# Mutating a minibinder against a LytTR-type domain

The surface that the binder comes to cover joins a stretch of β-strand, a neighbouring helix and the C-terminal tail of the target, an HTH LytTR-type domain-containing protein from Lactobacillaceae. The sequence shown may be one domain of that protein.

Target: MKINCHVDPNISEEHGELWIKKMTPAINELLQKLTQSENSLWCHYQSQIYSINFEDIYSLEVANRDINVYTEKQQLIYNDRLSNLKTDLPNYFIEASRSAIFNCQHIDHLELLDNGLIDVVLTNKHRVQISRRNIKTLKERLGI

Starting minibinder, 64 residues: RVNVETEEDLREAKRSARMRVFAIYEEYEDDLEMLMERLKELAEEYPEPVKEYDPEKNIFILNG

Predicted starting complex, target first:
């Protein structure tokens, strides 16, 4: 990989672009260190890779071997298992089931369903169904 | 029957309904039939503005 560095004290903010043939664990770690992005996740959208702040993530849902990452207006993909990602998430993420986690900062309301389950409806109108075993955790986190 | 005449009554009734719904879930966690029966009985105690529901889809809407 060739990298040119330009030092210019007049720039308003440090920036760069990186062109890679594919995302690798080594490149991902490098990007994490360069951006100091312990508060963000590198997600795929249409052949591009974007840094998404955890606070902007509404929900994380398993899809095949990947994770669908939902923001206010977008659906991106993260290539890992939800169980691995879960250990790196801030505490405002709540497990809804083994296949879904949501950000409690974006709850709009809860809907009690006629099958005894609860839908967590987020402010982007996306719905995440919480399993009965996880309702206790939700209650504790909401301060009920 | 829960009486709701003011905005303060409405807010208090919504808070009360939320607490009681979660208590029912804790009590009947392992008994879906009783859970649903108790939730339906609870819903009848509250007027429609407290519940904010679509009767074709759900029993209660719980606002945070």
């Amino acid at each position: 990989m060739k990298i040119n560095c330009h030092v210019d004290p007049n720039i308003s903010e440090e920036h760069g672009e990186l062109w890679i043939k594919k995302m690798t664990p080594a490149i991902n770690e490098l990007l994490q260190k360069l951006t100091q992005s312990e508060n963000s996740l590198w997600c795929h959208y249409q052949s591009q890779i974007y840094s998404i702040n955890f606070e902007d993530i509404y929900s994380l849902e398993v899809a095949n071997r990947d994770i669908n990452v939902y923001t206010e207006k977008q659906q991106l993909i993260y290539n890992d298992r939800l169980s691995n990602l879960k250990t790196d998430l801030p505490n405002y993420f709540i497990e809804a089931s083994r296949s879904a986690i949501f950000n409690c900062q974006h709850i709009d309301h809860l809907e009690l369903l006629d099958n005894g389950l609860i839908d967590v409806v987020l402010t982007n109108k996306h719905r995440v169904q919480i399993s009965r075993r996880n309702i206790k955790t939700l209650k504790e986190r909401l301060g009920i | 029957r829960v009486n709701v005449e003011t905005e303060e009554d409405l807010r208090e009734a919504k808070r009360s309904a939320r607490m009681r719904v979660f208590a029912i879930y804790e009590e009947y966690e392992d008994d879906l039939e009783m859970l649903m029966e108790r939730l339906k009985e609870l819903a009848e105690e509250y007027p429609e503005p407290v519940k904010e529901y679509d009767p074709e889809k759900n029993i209660f809407i719980l606002n945070g």

All structures here are predicted, and every change in binding is a computational model's assessment of them, not a measurement. Each mutant is made from, and compared with, the best design so far, called the baseline.

## The binder's helices and second strand

The first mutant changes arginine 18 to glutamate in helix 1 and asparagine 58 to tyrosine in strand 2, and is predicted to be tolerated. Neither it nor the starting design can be placed reliably on the target, so the start remains the baseline.

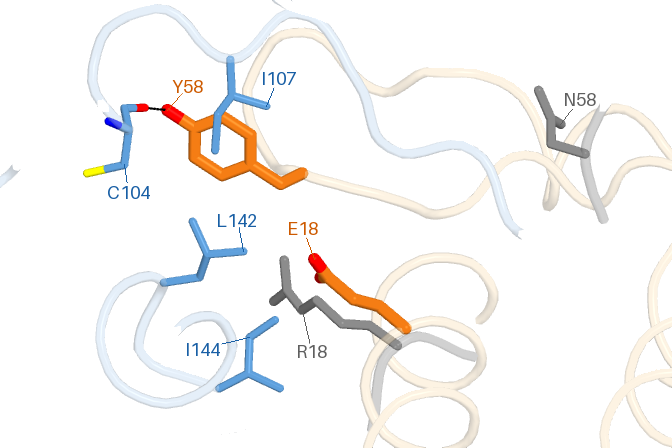
Arginine 18 to glutamate and asparagine 58 to tyrosine, with the old binder laid onto the new pose: old side chains gray, new ones orange, and target Cys104, Ile107, Leu142 and Ile144 blue. The close-ups each come from a single predicted structure, whose polar contacts are dashed; the text counts only contacts that most of the models share.

Changing tyrosine 25 to threonine in helix 1 and leucine 35 to serine in helix 2 is predicted to weaken binding. The placement stays uncertain, though smaller, polar residues may support the helices less well.

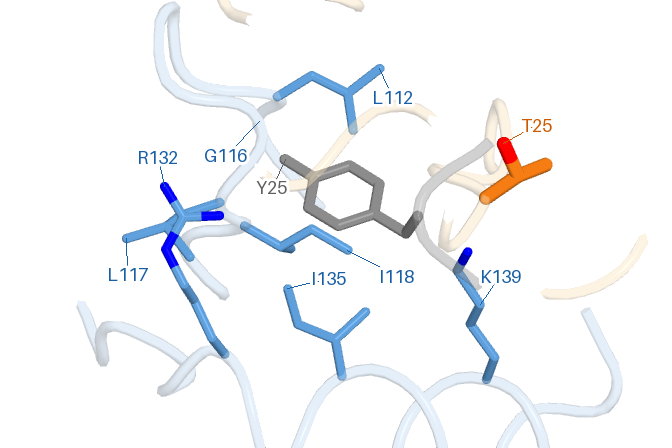
Tyrosine 25 to threonine, with target Leu112, Ile118, Arg132 and Ile135.

With valine 21 to arginine in helix 1 and leucine 62 to valine in strand 2, the mutant comes out behind in the prediction. There are no dependable contacts to explain why.

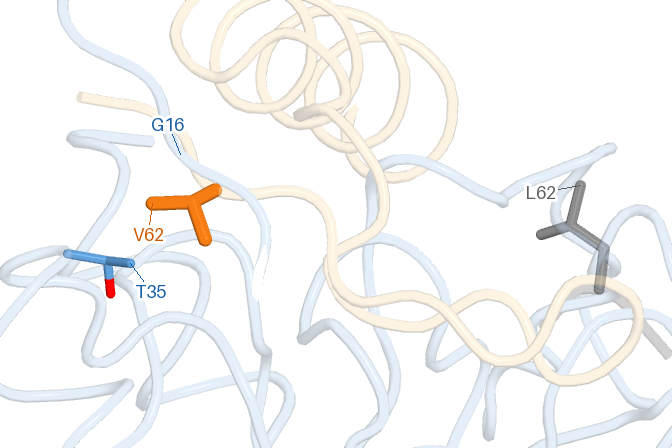
Leucine 62 to valine, the old binder laid onto the new pose, with target Gly16 and Thr35.

Isoleucine 59 to threonine in strand 2, together with glycine 64 to leucine at the C-terminus, is predicted to be advantageous. A well-defined complex emerges, with Thr59 against target Leu113 and Leu64 against target Ile107 and Leu110. Leucine offers a hydrophobic anchor that glycine cannot, although either mutation could be responsible. Both enter the baseline.

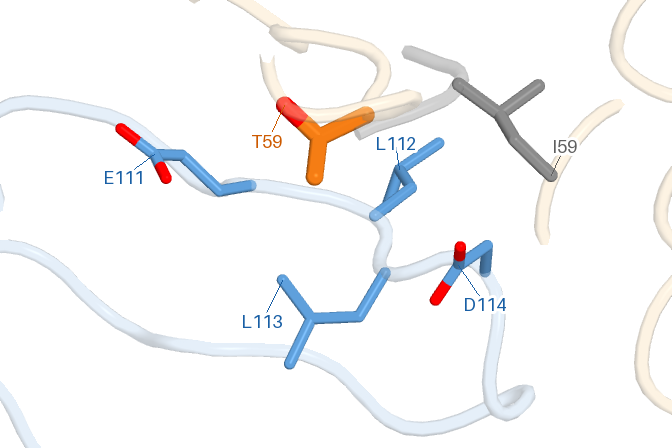
Isoleucine 59 to threonine, with target Glu111, Leu112, Leu113 and Asp114.

## Facing the target's helix

The next mutant takes glutamate 26 to arginine in helix 1 and isoleucine 61 to alanine in strand 2, and predicted affinity falls sharply. In the baseline, Glu26 forms a salt bridge with target Lys139 and Ile61 rests on target His109; the mutant has no reliable placement. Arginine may repel the lysine, while alanine offers little packing surface.

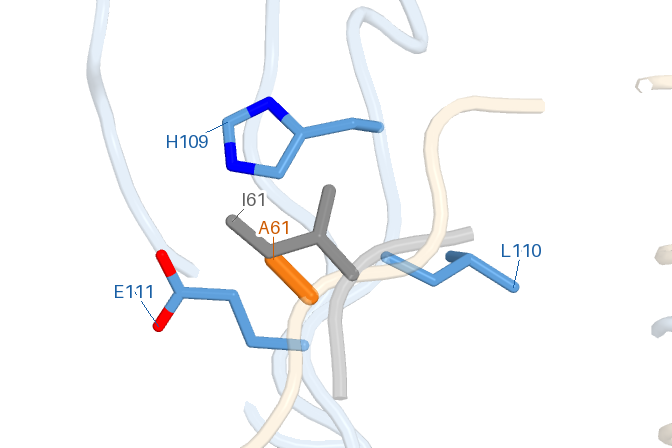
Isoleucine 61 to alanine, with target His109, Leu110 and Glu111.

Glutamate 26 to tryptophan, with phenylalanine 60 to leucine in strand 2, is predicted to be severely damaging. The binding mode again becomes uncertain. Tryptophan cannot keep the salt bridge, and leucine alters a residue that both packs against target Leu112 and hydrogen-bonds to it backbone to backbone. Either change could matter.

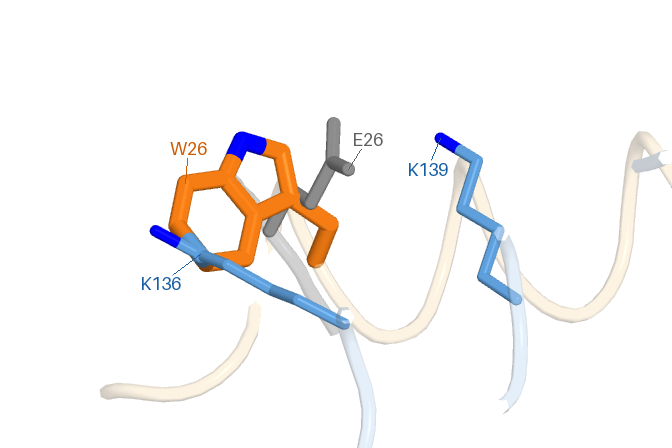
Glutamate 26 to tryptophan, with target Lys136 and Lys139.

Mutating glutamate 29 to proline, in the loop between the helices, leaves predicted affinity about level. Glu29's backbone hydrogen bond to target Arg132 gives way to a glancing contact, and Phe22, Met36 and Phe60 each lose some packing. Tyr25 may compensate by gaining hydrogen bonds to target Gly116 and Arg132. The baseline is unchanged.

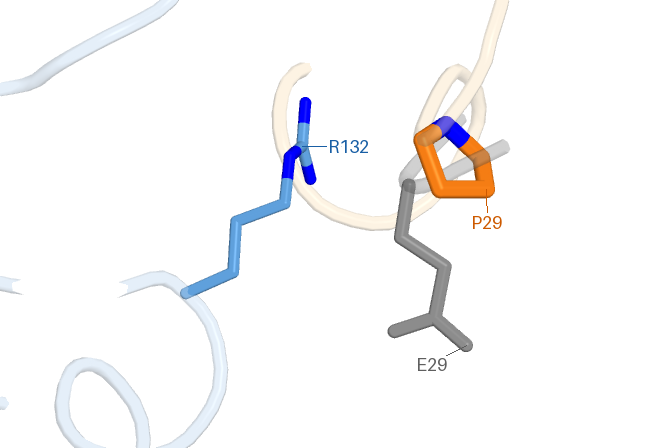
Glutamate 29 to proline, with target Arg132.

## The paired strands and adjoining hydrophobic patch

Valine 2 to isoleucine near the N-terminus, plus leucine 64 to glutamine, comes out far behind in the prediction. Val2 has no consistent target contact, whereas Leu64 lies on target Ile107 and Leu110. A polar amide on that patch is the likelier reason the mutant lacks a clear pose.

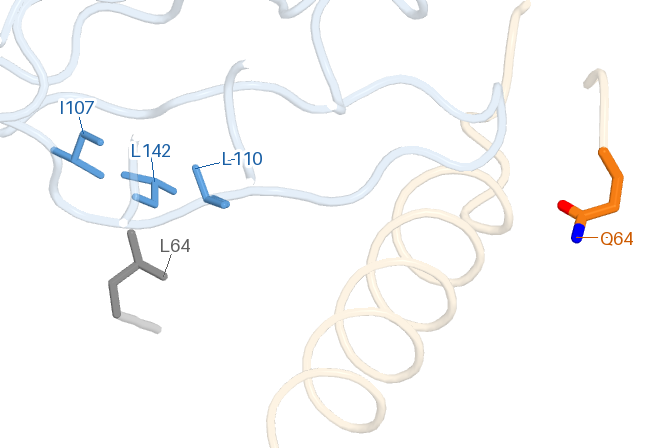
Leucine 64 to glutamine, the mutant laid onto the earlier pose, with target Ile107, Leu110 and Leu142.

Glutamate 26 to leucine with leucine 62 to isoleucine is predicted to weaken binding, and the pose becomes uncertain. The charge facing target Lys139 is gone. Leu62 packs against target Leu110 and pairs with its backbone, so a differently branched side chain might also fit poorly.

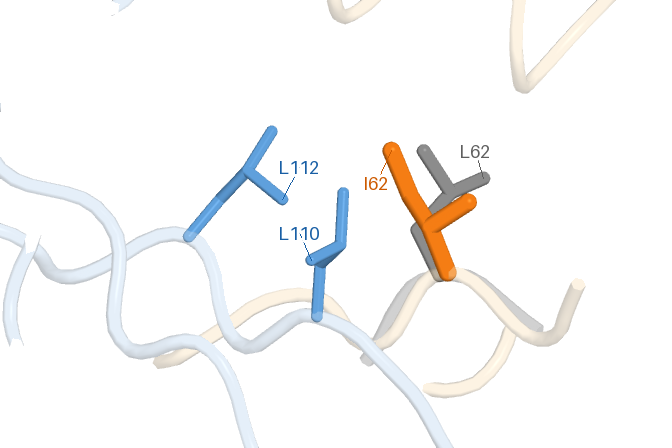
Leucine 62 to isoleucine, with target Leu110 and Leu112.

On changing phenylalanine 22 to isoleucine in helix 1 and leucine 62 to tyrosine, predicted affinity falls steeply. Baseline Phe22 nestles among target Ile135, Leu138, Lys139 and Ile144, while the mutant cannot be docked with confidence. Isoleucine may underfill that site, and tyrosine may crowd target Leu110.

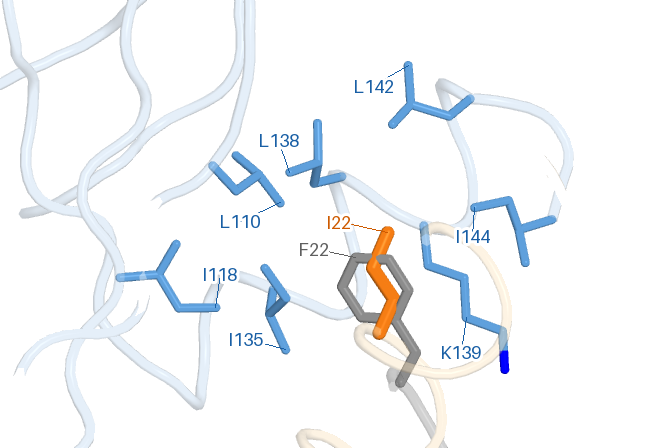
Phenylalanine 22 to isoleucine, with target Ile135, Leu138, Lys139 and Ile144.

Combining threonine 59 to serine with leucine 64 to glutamine is predicted to be very damaging. The baseline residues touch target Leu113 (Thr59) and Ile107 and Leu110 (Leu64), but the mutant's placement is unresolved. Both Gln64 mutants fare badly, which points toward the loss of leucine.

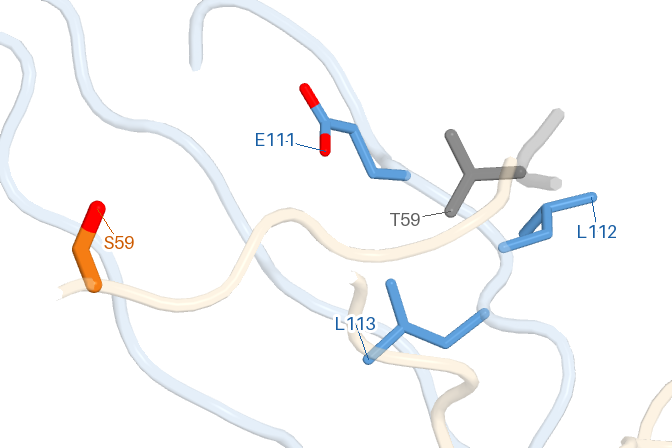
Threonine 59 to serine, the mutant laid onto the earlier pose, with target Glu111, Leu112 and Leu113.

Arginine 18 to methionine with threonine 59 to serine comes out ahead in the prediction. Met18 keeps arginine's contact with target Ile144 and also reaches Leu110, plausibly suiting that nonpolar patch better. Ser59 stays against target Leu113 and adds a hydrogen bond to Glu111. Binder Leu62 and Leu64 lose their packing with target Leu110. The credit cannot be divided, and both mutations join the baseline.

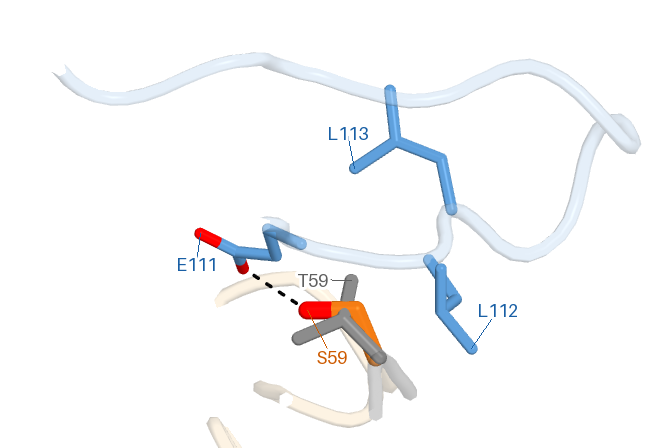
Threonine 59 to serine, with target Glu111, Leu112 and Leu113.

## The rim and beyond

Asparagine 58 to serine, alone in strand 2, is predicted to strengthen binding greatly. Either residue only grazes target Asp114, so local contacts do not explain the gain. Elsewhere, Tyr25 gains packing with target Leu112 and hydrogen bonds to Gly116 and Arg132, and binder Asp54 no longer sits close to the like charge of target Glu111. Val21 and Phe22 each give up a contact. The binder may be settling differently, and Ser58 is carried forward.

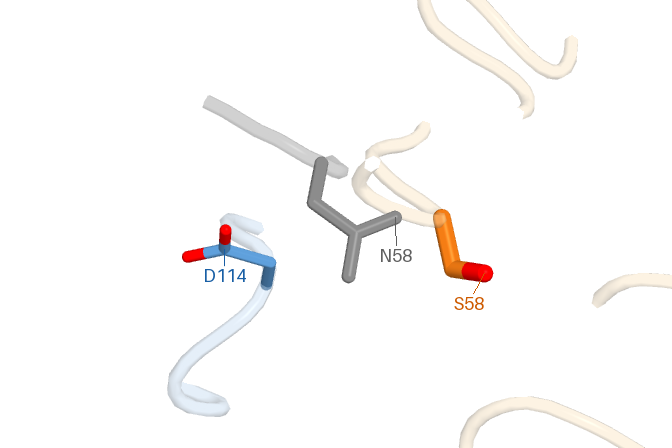
Asparagine 58 to serine, with target Asp114.

With leucine 35 to proline in helix 2, predicted affinity falls a long way. Leu35 only brushes target Arg132, and proline makes no lasting contact. Proline probably distorts the helix, since its neighbours Leu32 and Met36 come away from target Asn115 and Leu112, respectively.

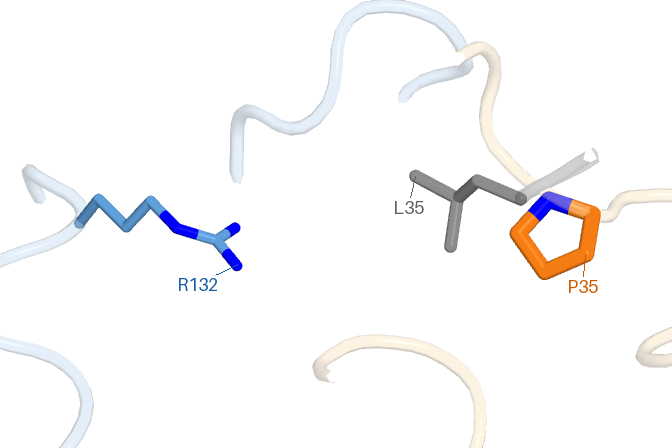
Leucine 35 to proline, with target Arg132.

Asparagine 3 to lysine, in the N-terminal loop, is predicted to be strongly damaging. Neither residue consistently touches the target. Tyr25 and Glu29 lose their packing against target Arg132 while other contacts form, but how this distant mutation acts is unclear.

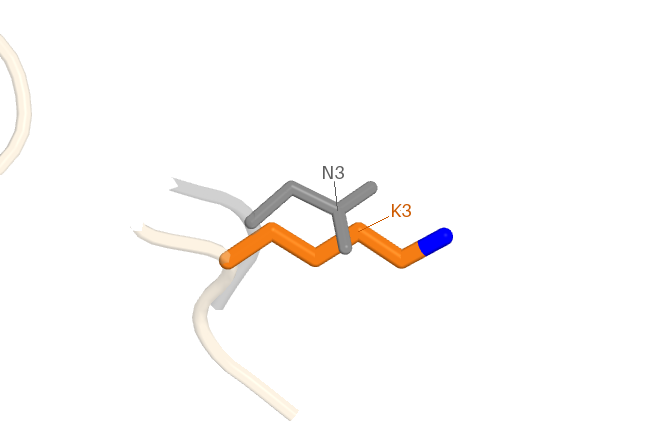
Asparagine 3 to lysine, the old binder laid onto the new pose, with no target residue near enough to draw.

Valine 2 to isoleucine, now by itself, is predicted to be neutral. Neither side chain engages the target, and the baseline keeps valine. This further implicates Gln64 in the earlier double mutant, though the baseline has since changed.

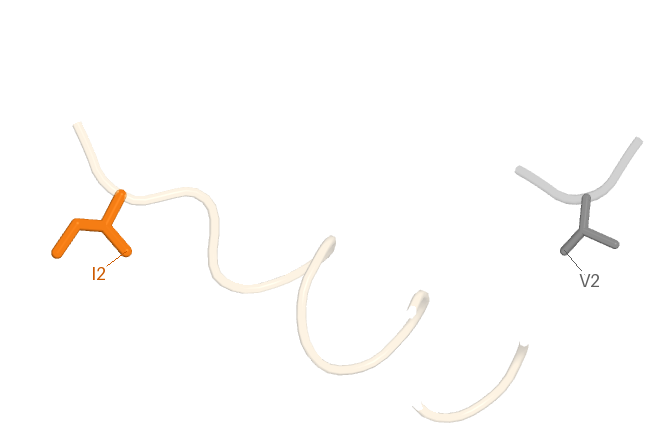
Valine 2 to isoleucine, the old binder laid onto the new pose, with no target residue in range.

## The binder's C-terminus and aromatic residues

Changing asparagine 63 to glutamine and leucine 64 to tryptophan puts the mutant far behind in the prediction. Where Asn63 hardly reaches target His109, Gln63 packs against it and hydrogen-bonds to the backbone of target Asp108. Trp64 retains leucine's target partners, Ile107, Leu110 and Leu142. However, Tyr25 loses its hold on target Arg132, so the added bulk may shift the binder.

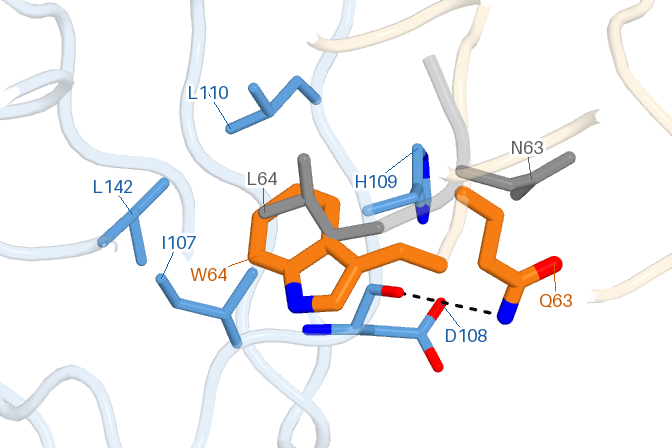
Asparagine 63 to glutamine and leucine 64 to tryptophan, with target Ile107, Asp108, His109, Leu110 and Leu142.

Phenylalanine 22 to leucine with phenylalanine 60 to leucine is predicted to weaken binding greatly. Leu22 gains target Leu138 but misses Leu110 and Ile144, which the ring reaches. Leu60 keeps the backbone bond to target Leu112 and adds packing there. Binder Arg15 and Tyr25 lose hydrogen bonds to the target backbone. The shorter reach at position 22 is a plausible cause, though it is not tested alone.

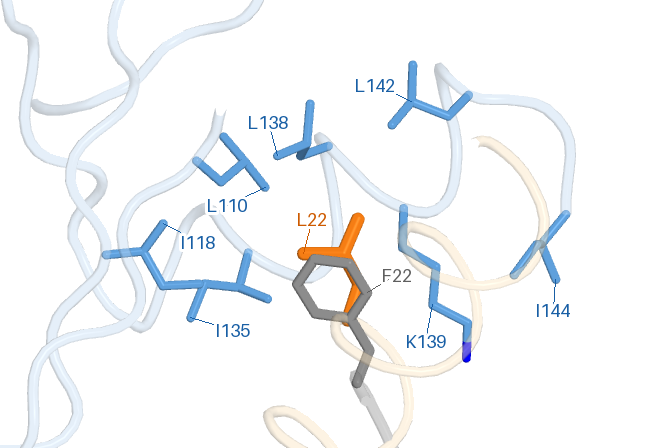
Phenylalanine 22 to leucine, with target Leu110, Ile135, Leu138, Lys139 and Ile144.

## The whole interface

The best design carries arginine 18 to methionine, asparagine 58 to serine, isoleucine 59 to serine and glycine 64 to leucine. It comes out far ahead of the start in the prediction, with a confidently modelled interface.

Final sequence: RVNVETEEDLREAKRSAMMRVFAIYEEYEDDLEMLMERLKELAEEYPEPVKEYDPEKSSFILNL

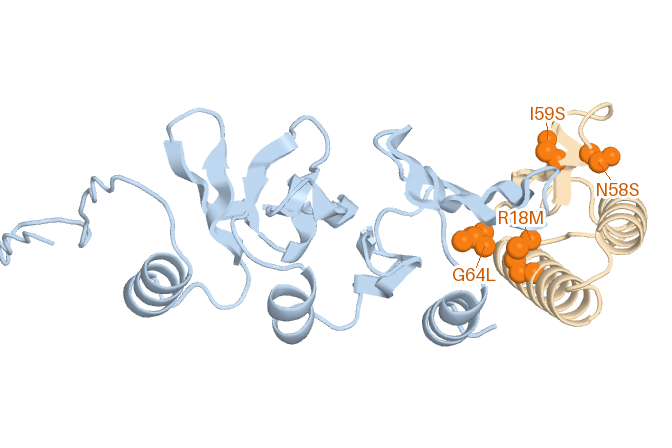
The final complex, with the target pale blue, the binder pale orange and the side chains that differ from the start as orange spheres.

The predictions favor a binder that pairs a strand with the target's, through backbone bonds from Phe60 to target Leu112 and from Leu62 to target Leu110. Alongside, Ile61 covers target His109, and aliphatic Leu64 covers target Ile107, Leu110 and Leu142. Small polar residues suit positions 58 and 59, and Ser58 is the only gain traced to a single mutation.

On helix 1, the favored arrangement sets Met18 and Met19 against target Ile144 and the Phe22 ring between the target's strand, helix and tail. Tyr25 combines packing with hydrogen bonds to target Gly116 and Arg132, and acidic Glu26 meets target Lys139. Helix 2 adds nonpolar Met36 and Leu39 over target Leu112.

The predictions disfavor proline at position 35 and, for unclear reasons, lysine at position 3. On the evidence of double mutants only, they also argue against removing the charge at 26, shrinking the aromatics at 22, 25 or 60, replacing Leu62, and putting glutamine or tryptophan at 64.